Design review of a minibinder for a Streptomyces CGNR zinc finger protein

The target is a zinc finger CGNR domain-containing protein from Streptomyces, possibly a single domain of it.

Target sequence: MKQNDYGRLGAVLSADLINLPEMSAASVQSLLEAHQIRRPAVVDADVDGFRGWRDQLARVFGSTDADEQCSAVNALLVAATLRPWVTTHDGLQPHLHFVPDSADVLSRVKAVTAGGLAFVLCWEGGARLGRCLRAECARAYVDTSRNGRRRYCTARCGNTEAVMRHRSRQPGGRR

Starting binder sequence: MVKVRPRKERARDKEGEPVTIATLEIEHEDFTTYLIFVLDEDGFLIAQFLQRKGEPPTELAEF

Predicted starting complex, target first:
Amino acid sequence: MKQNDYGRLGAVLSADLINLPEMSAASVQSLLEAHQIRRPAVVDADVDGFRGWRDQLARVFGSTDADEQCSAVNALLVAATLRPWVTTHDGLQPHLHFVPDSADVLSRVKAVTAGGLAFVLCWEGGARLGRCLRAECARAYVDTSRNGRRRYCTARCGNTEAVMRHRSRQPGGRR
Amino acid sequence: MVKVRPRKERARDKEGEPVTIATLEIEHEDFTTYLIFVLDEDGFLIAQFLQRKGEPPTELAEF
Repeated sequence: MKQNDYGRLGAVLSADLINLPEMSAASVQSLLEAHQIRRPAVVDADVDGFRGWRDQLARVFGSTDADEQCSAVNALLVAATLRPWVTTHDGLQPHLHFVPDSADVLSRVKAVTAGGLAFVLCWEGGARLGRCLRAECARAYVDTSRNGRRRYCTARCGNTEAVMRHRSRQPGGRR
Repeated sequence: MVKVRPRKERARDKEGEPVTIATLEIEHEDFTTYLIFVLDEDGFLIAQFLQRKGEPPTELAEF
């Protein structure tokens, strides 16, 4: 329950896609299953599309400048919402409207992720979309904390940075 | 270039339970689409839809 909060779930999926160490059909599908995406099956032919989309998502997390974030999210929204669905105007219900090509898994992930990032920008604040301040990590994250002042992707990365700072203050004979 | 207009409103689901409908109106040069988020009382996302103005919505996710 605490792990499935708010309309920012698409933003969390975006960060997880960016952070995926290797993109394969299996790893992407497992991630989509974890995020409860409908019909999450991914085949090898989809993988290049997911890599391209990940690279676009990463632009949102690459800057702390609000104008750059808005520009990146607007580009995602154009890409995610320009796809025409072949549809008839009668007999379609919100829950059952599918056009197989327009409902492919990548198209749905594009809309969910772009939508989630836009949700955060519009109602929560772009400062919640960050990169871990630990330079060796730099993982993308969504700050779900109450005060929105998170600087590291996990508490562990924050603790690691504190330990590294302590060690770097001790005199070393290194060059 | 797009123009995005966010809005929120309170509504009730099929069973009469209160929900929040958060909508992003995305205005392109020649058409408009909506990204629609249905949130429960606790703020959990129940469903998300994409709708082109003048057409019925398509469900993107259901939780």

All structures and binding outcomes described here are computed, and none is measured.

1. With glutamate in place of the binder's Leu60, the candidate is predicted to bind less strongly than the template, the best design so far and at this point the starting one. The loop residue Leu60 rests against Ala111 and Val112 on a target helix, whereas the candidate cannot be placed reliably on the target. A charged carboxylate probably suits this nonpolar patch poorly.

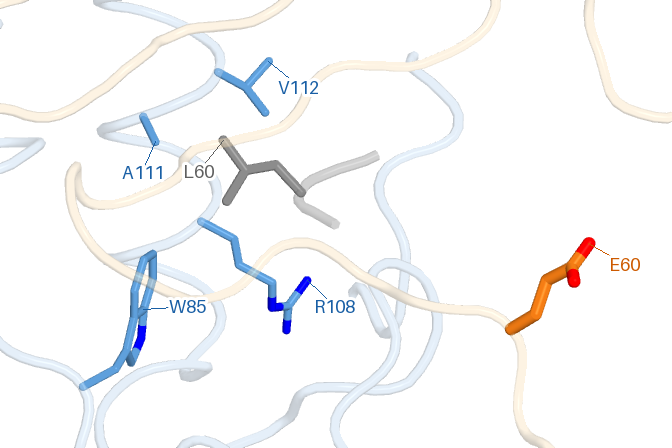
Glutamate in place of Leu60, overlaid on the template's pose near target Arg108, Ala111 and Val112, with the old side chain gray, the new one orange and target residues blue. Each close-up shows one of several predicted models, with close polar atoms joined by dashes; the text counts only contacts that most of the models share.

2. Tryptophan in place of Pro57 is likely neutral for binding. Neither residue makes lasting contact with the target from this loop. Elsewhere, binder Phe63 meets target Asn4, and binder Arg52 moves against target Arg83, bringing positive charges together. The template stays.

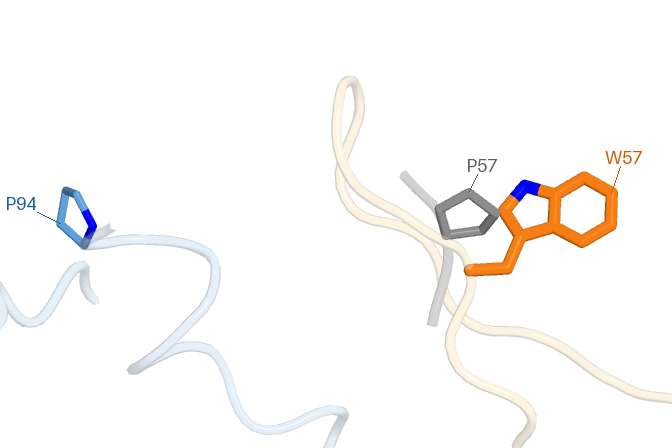
Tryptophan in place of Pro57, near target Pro94.

3. When tryptophan stands in place of Glu55, predicted binding gets much worse. The glutamate, in a binder loop, only grazes target Thr87, and the candidate has no dependable binding position. The loss of so marginal a contact does not explain a drop this large.

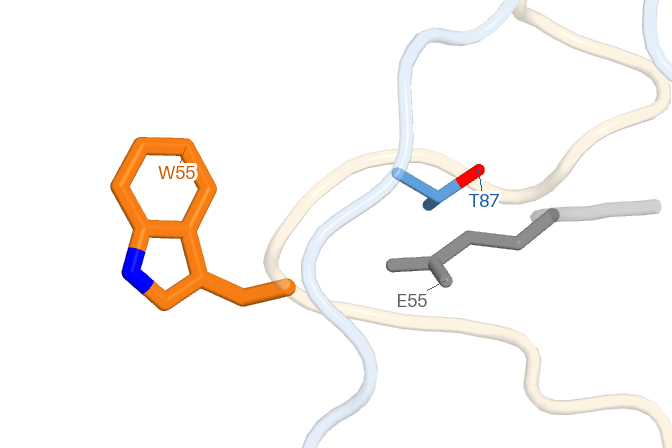
Tryptophan in place of Glu55, overlaid on the template's pose near target Thr87.

4. The candidate with glycine in place of Arg52 is expected to bind less strongly than the template. Arg52, on the binder's fourth strand, just brushes target Pro84, and with glycine the arrangement of the complex becomes uncertain. Glycine favors flexibility over strand structure, so the cost may lie in the binder's own fold.

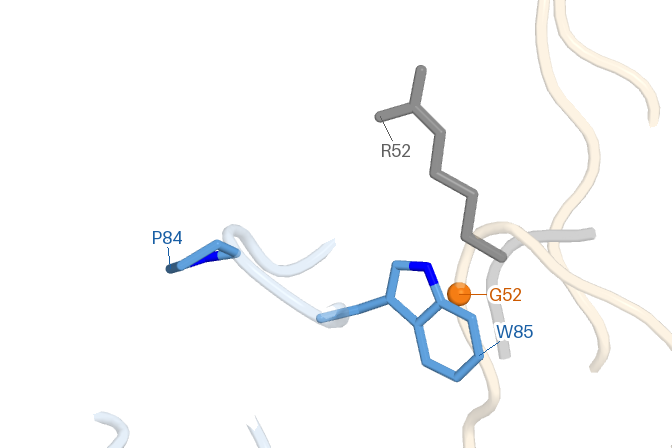
Glycine in place of Arg52, near target Pro84 and Trp85.

5. Methionine in place of Phe37 is likely detrimental to binding. From the third strand, Phe37 lies against Gly115 and Phe119 of a target helix, while the methionine candidate finds no well-defined position. Glycine leaves an open spot on a helix surface, which a flat, rigid ring plausibly covers better than a flexible chain.

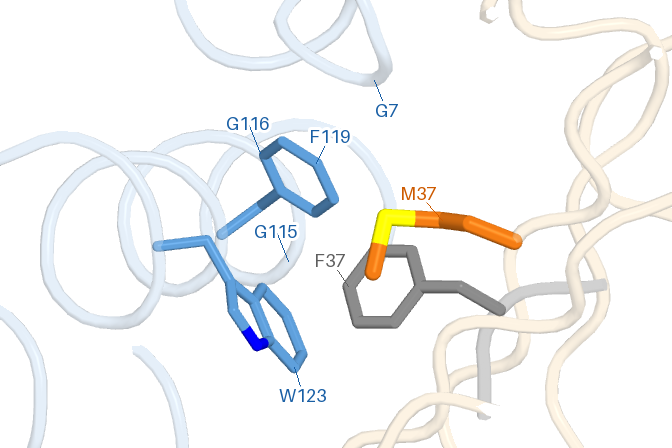
Methionine in place of Phe37, with target Gly115, Gly116, Phe119 and Trp123.

6. With methionine in place of Leu39, modelled binding stays about where it is. Both side chains reach target Phe119 from the third strand. They are nonpolar and similar in size, which seems to be enough here, and the template keeps its leucine.

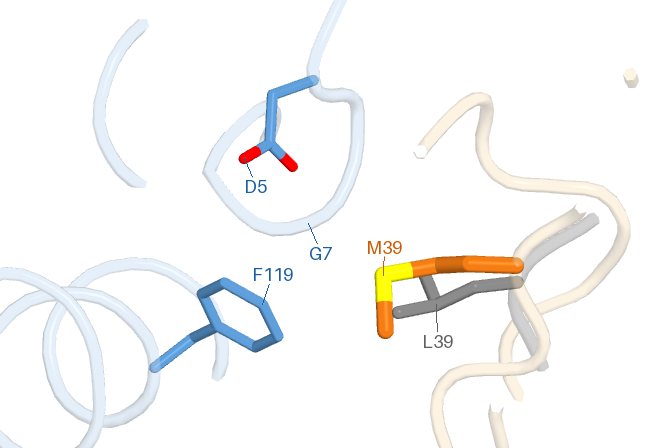
Methionine in place of Leu39, with target Asp5, Gly7 and Phe119.

7. The candidate with tyrosine in place of Glu55 is predicted to bind about as strongly as the template, which is retained. A faint contact with target Thr87 gives way to an equally faint one with Leu96. Since tyrosine is tolerated, neither the lost charge nor aromatic character alone accounts for the tryptophan result, though that residue's larger ring may matter.

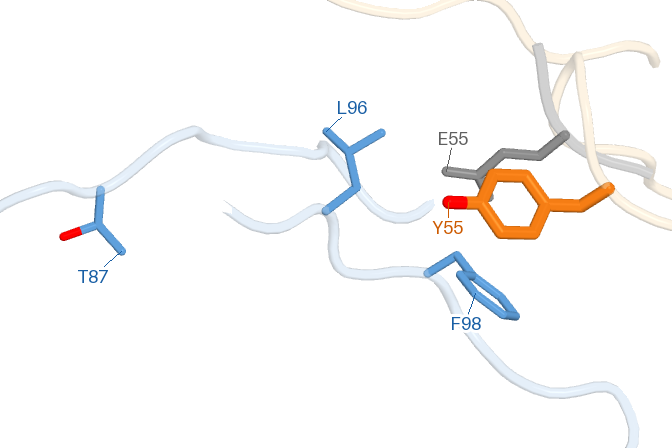
Tyrosine in place of Glu55, near target Thr87, Leu96 and Phe98.

8. Alanine in place of Phe37 is likely to weaken binding. The ring that covers target Gly115 and Phe119 shrinks to a methyl group, and the modelled complex is no longer trustworthy. Together with the methionine result, this suggests that the position depends on the ring's size and shape as well as on being nonpolar.

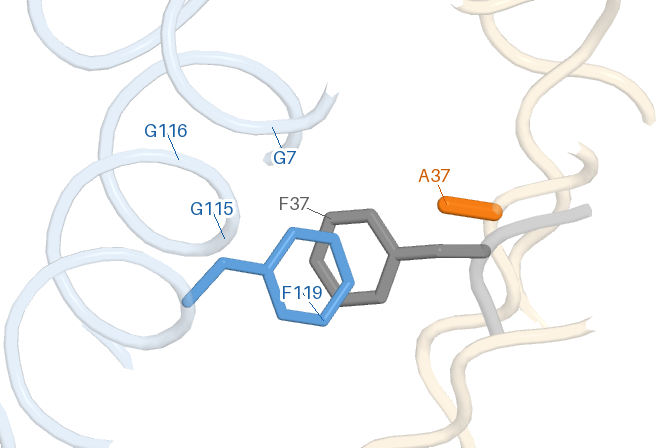
Alanine in place of Phe37, with target Gly115, Gly116 and Phe119.

9. With aspartate in place of Leu24, computed binding falls sharply. Leu24 projects from the second strand onto target Ala118, Cys122 and Trp123, and the candidate has no convincing fit to the target. Aspartate probably both removes this hydrophobic packing and puts a charge where it has little to pair with.

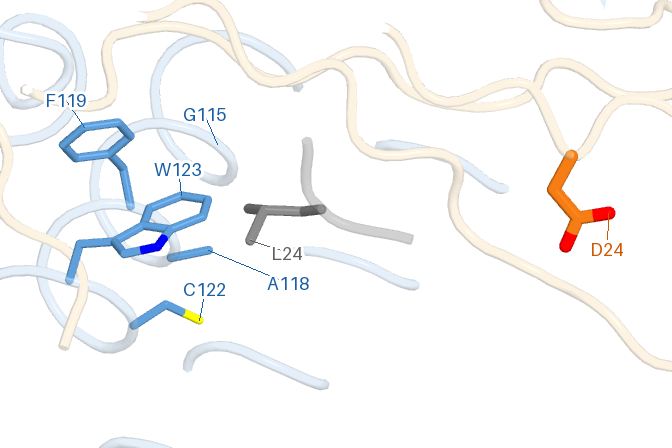
Aspartate in place of Leu24, overlaid on the template's pose by target Ala118, Phe119, Cys122 and Trp123.

10. The candidate with leucine in place of Ala22 is expected to bind more weakly than the template. Ala22, also on the second strand, sits against target Trp123, whereas the leucine candidate's placement is doubtful. Both residues are nonpolar, so the likely problem is a lack of room beside the target's indole ring.

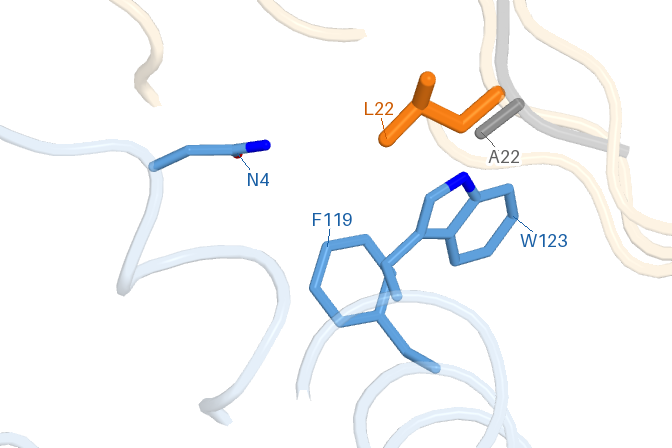
Leucine in place of Ala22, with target Asn4, Phe119 and Trp123.

11. Phenylalanine in place of Leu35 likely makes little difference to binding. The leucine, on the third strand, only skims target Leu77, Ala111 and Gly115, while the ring presses against these and Thr81. Meanwhile binder Phe63 loses its contact with target Gln36, which may offset the fuller packing. The mutation is not carried forward.

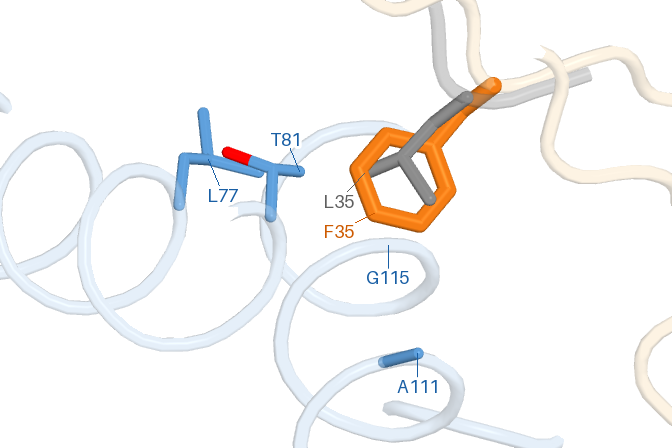
Phenylalanine in place of Leu35, with target Leu77, Thr81, Ala111 and Gly115.

12. With proline in place of Arg10, predicted binding gets better. Neither residue holds a contact with the target from this first-strand position, but the backbone of binder Leu45 gains a hydrogen bond to target Asn4. The effect is presumably indirect, perhaps through proline's restriction of the binder's backbone. This candidate becomes the template.

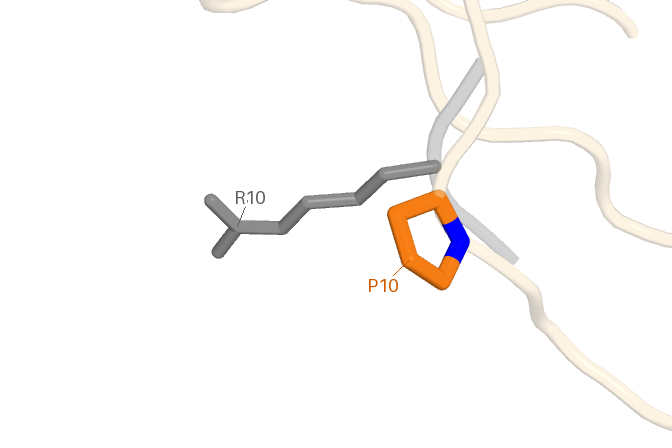
Proline in place of Arg10, with no target residue near enough to be drawn.

13. The candidate with arginine in place of Lys8 is modelled to bind less strongly than the new template. Either side chain lies against target Trp123 from the first strand. Binder Glu59 gains packing against target Arg38, but the hydrogen bond from Leu45 to target Asn4 disappears. That loss may contribute, since the local contact offers no explanation.

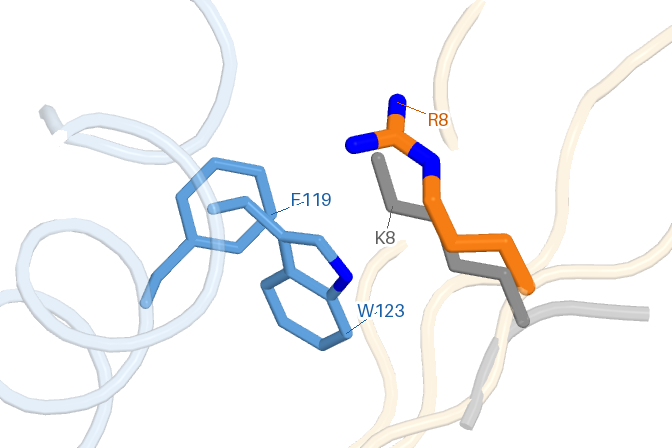
Arginine in place of Lys8, with target Phe119 and Trp123.

14. Asparagine in place of Thr33 is likely detrimental to binding. The light contact of this third-strand threonine with target Thr81 goes, as does the bond between binder Leu45 and target Asn4. Threonine's branched side chain suits strands better than asparagine does, so the mutation may unsettle the binder's sheet.

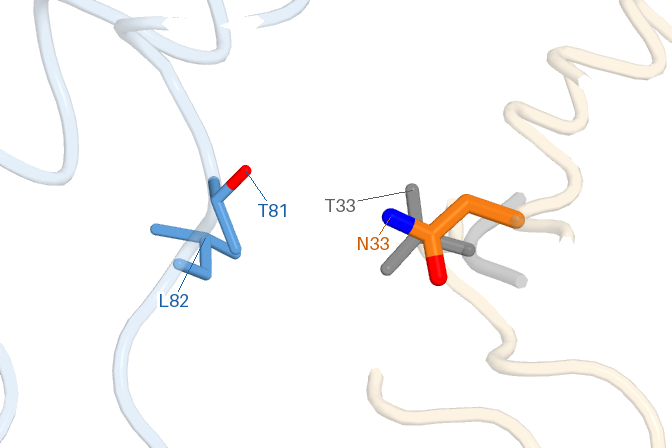
Asparagine in place of Thr33, with target Thr81 and Leu82.

15. With leucine in place of Phe31, computed binding is essentially unchanged, and so is the template. This loop position trades a glancing contact with target Thr81 for one with Arg83. Binder His28 gives up its hydrogen bond to Thr81 and leans on target Val78, while binder Arg52 bonds to the Thr81 backbone. These shifts appear to balance.

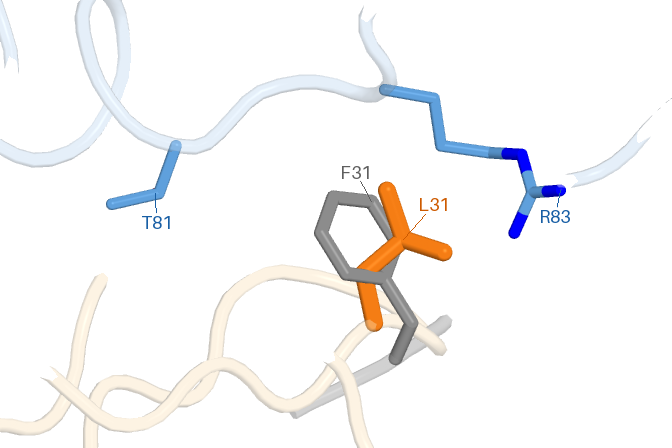
Leucine in place of Phe31, near target Thr81 and Arg83.

16. The candidate with isoleucine in place of Val2 is predicted to bind more strongly than the template. Near the binder's N terminus, valine meets Asn74 and Val78 on a target helix, and isoleucine keeps both while also reaching Leu77. Its extra carbon probably extends the nonpolar packing without giving up valine's branched shape. The mutation joins Pro10 in the template.

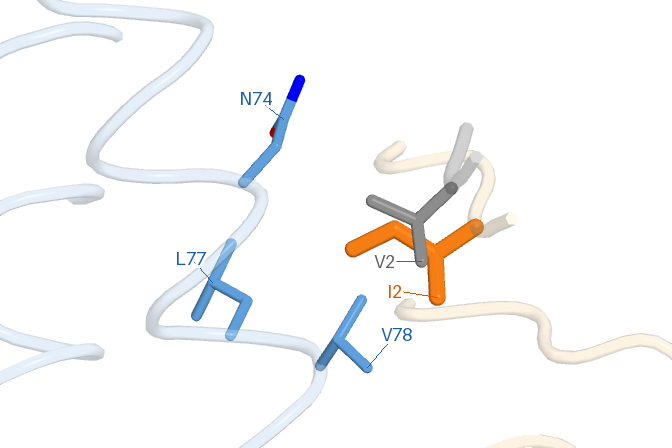
Isoleucine in place of Val2, with target Asn74, Leu77 and Val78.

17. Leucine in place of Glu59 is likely neutral for binding. The loop glutamate forms a salt bridge with target Arg38, and leucine instead lies against that same arginine. Nonpolar contact may compensate, or the charge pair may be worth little to begin with. The template keeps Glu59.

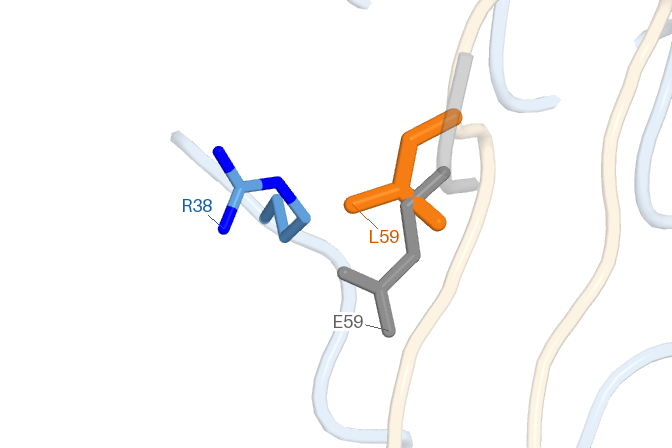
Leucine in place of Glu59, beside target Arg38.

18. With isoleucine in place of Ala61, predicted binding gets much better. Alanine, in the binder's C-terminal loop, hardly reaches target Gln36, whereas isoleucine settles against it. Binder Glu62 also gains a backbone-to-backbone hydrogen bond with Gln36, and binder Phe44 gains contact with target Tyr6. The larger, branched residue probably holds the tail in an extended shape that can pair with the target's loop. The mutation is kept.

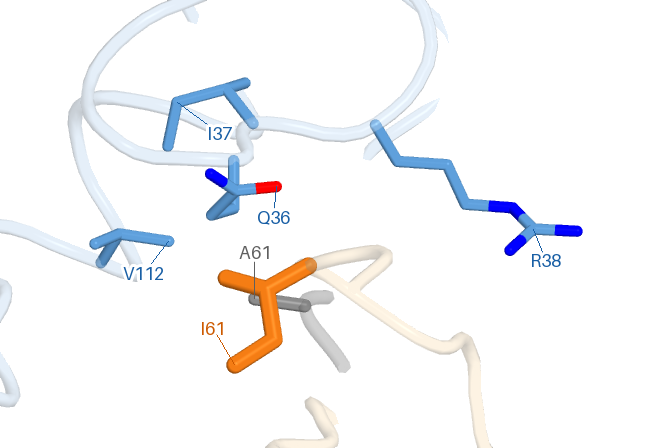
Isoleucine in place of Ala61, with target Gln36, Ile37, Arg38 and Val112.

The best design overall carries Ile2, Pro10 and Ile61. It is predicted to bind far better than the starting design, and its interface is modelled with confidence.

Final binder sequence: MIKVRPRKEPARDKEGEPVTIATLEIEHEDFTTYLIFVLDEDGFLIAQFLQRKGEPPTELIEF

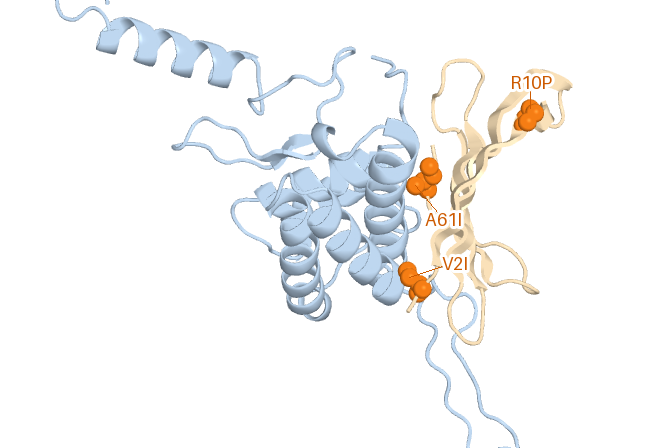
The whole final complex, with the target pale blue, the binder pale orange and the side chains that differ from the start as orange spheres.

Against this target, the predictions favor nonpolar coverage of the helical surface from Ala111 to Trp123. On the binder, that means an aromatic ring at position 37 over target Gly115 and Phe119, leucine at 24 against Ala118 and Trp123, and leucine at 60 against Ala111 and Val112. Beside target Trp123 they favor a small residue at binder position 22 and lysine over arginine at 8. Position 39 accepts leucine or methionine, and position 35 leucine or phenylalanine.

Around this center, the predictions favor isoleucine at binder position 2, against target Asn74, Leu77 and Val78, and at 61, against Gln36. In the final model the backbones of binder Leu60 and Glu62 hydrogen-bond to those of target Arg38 and Gln36, and Glu62 forms a salt bridge with Arg38, so the tail is probably worth preserving. Proline at 10, threonine at 33 and arginine at 52 are also favored over the alternatives tried, possibly for their effect on the binder's shape.

The predictions argue against acidic residues at binder positions 24 and 60, replacing the ring at 37 with methionine or alanine, added bulk at 22, glycine at 52 and tryptophan at 55. The changes tried at 31, 57 and 59 bring no clear predicted gain.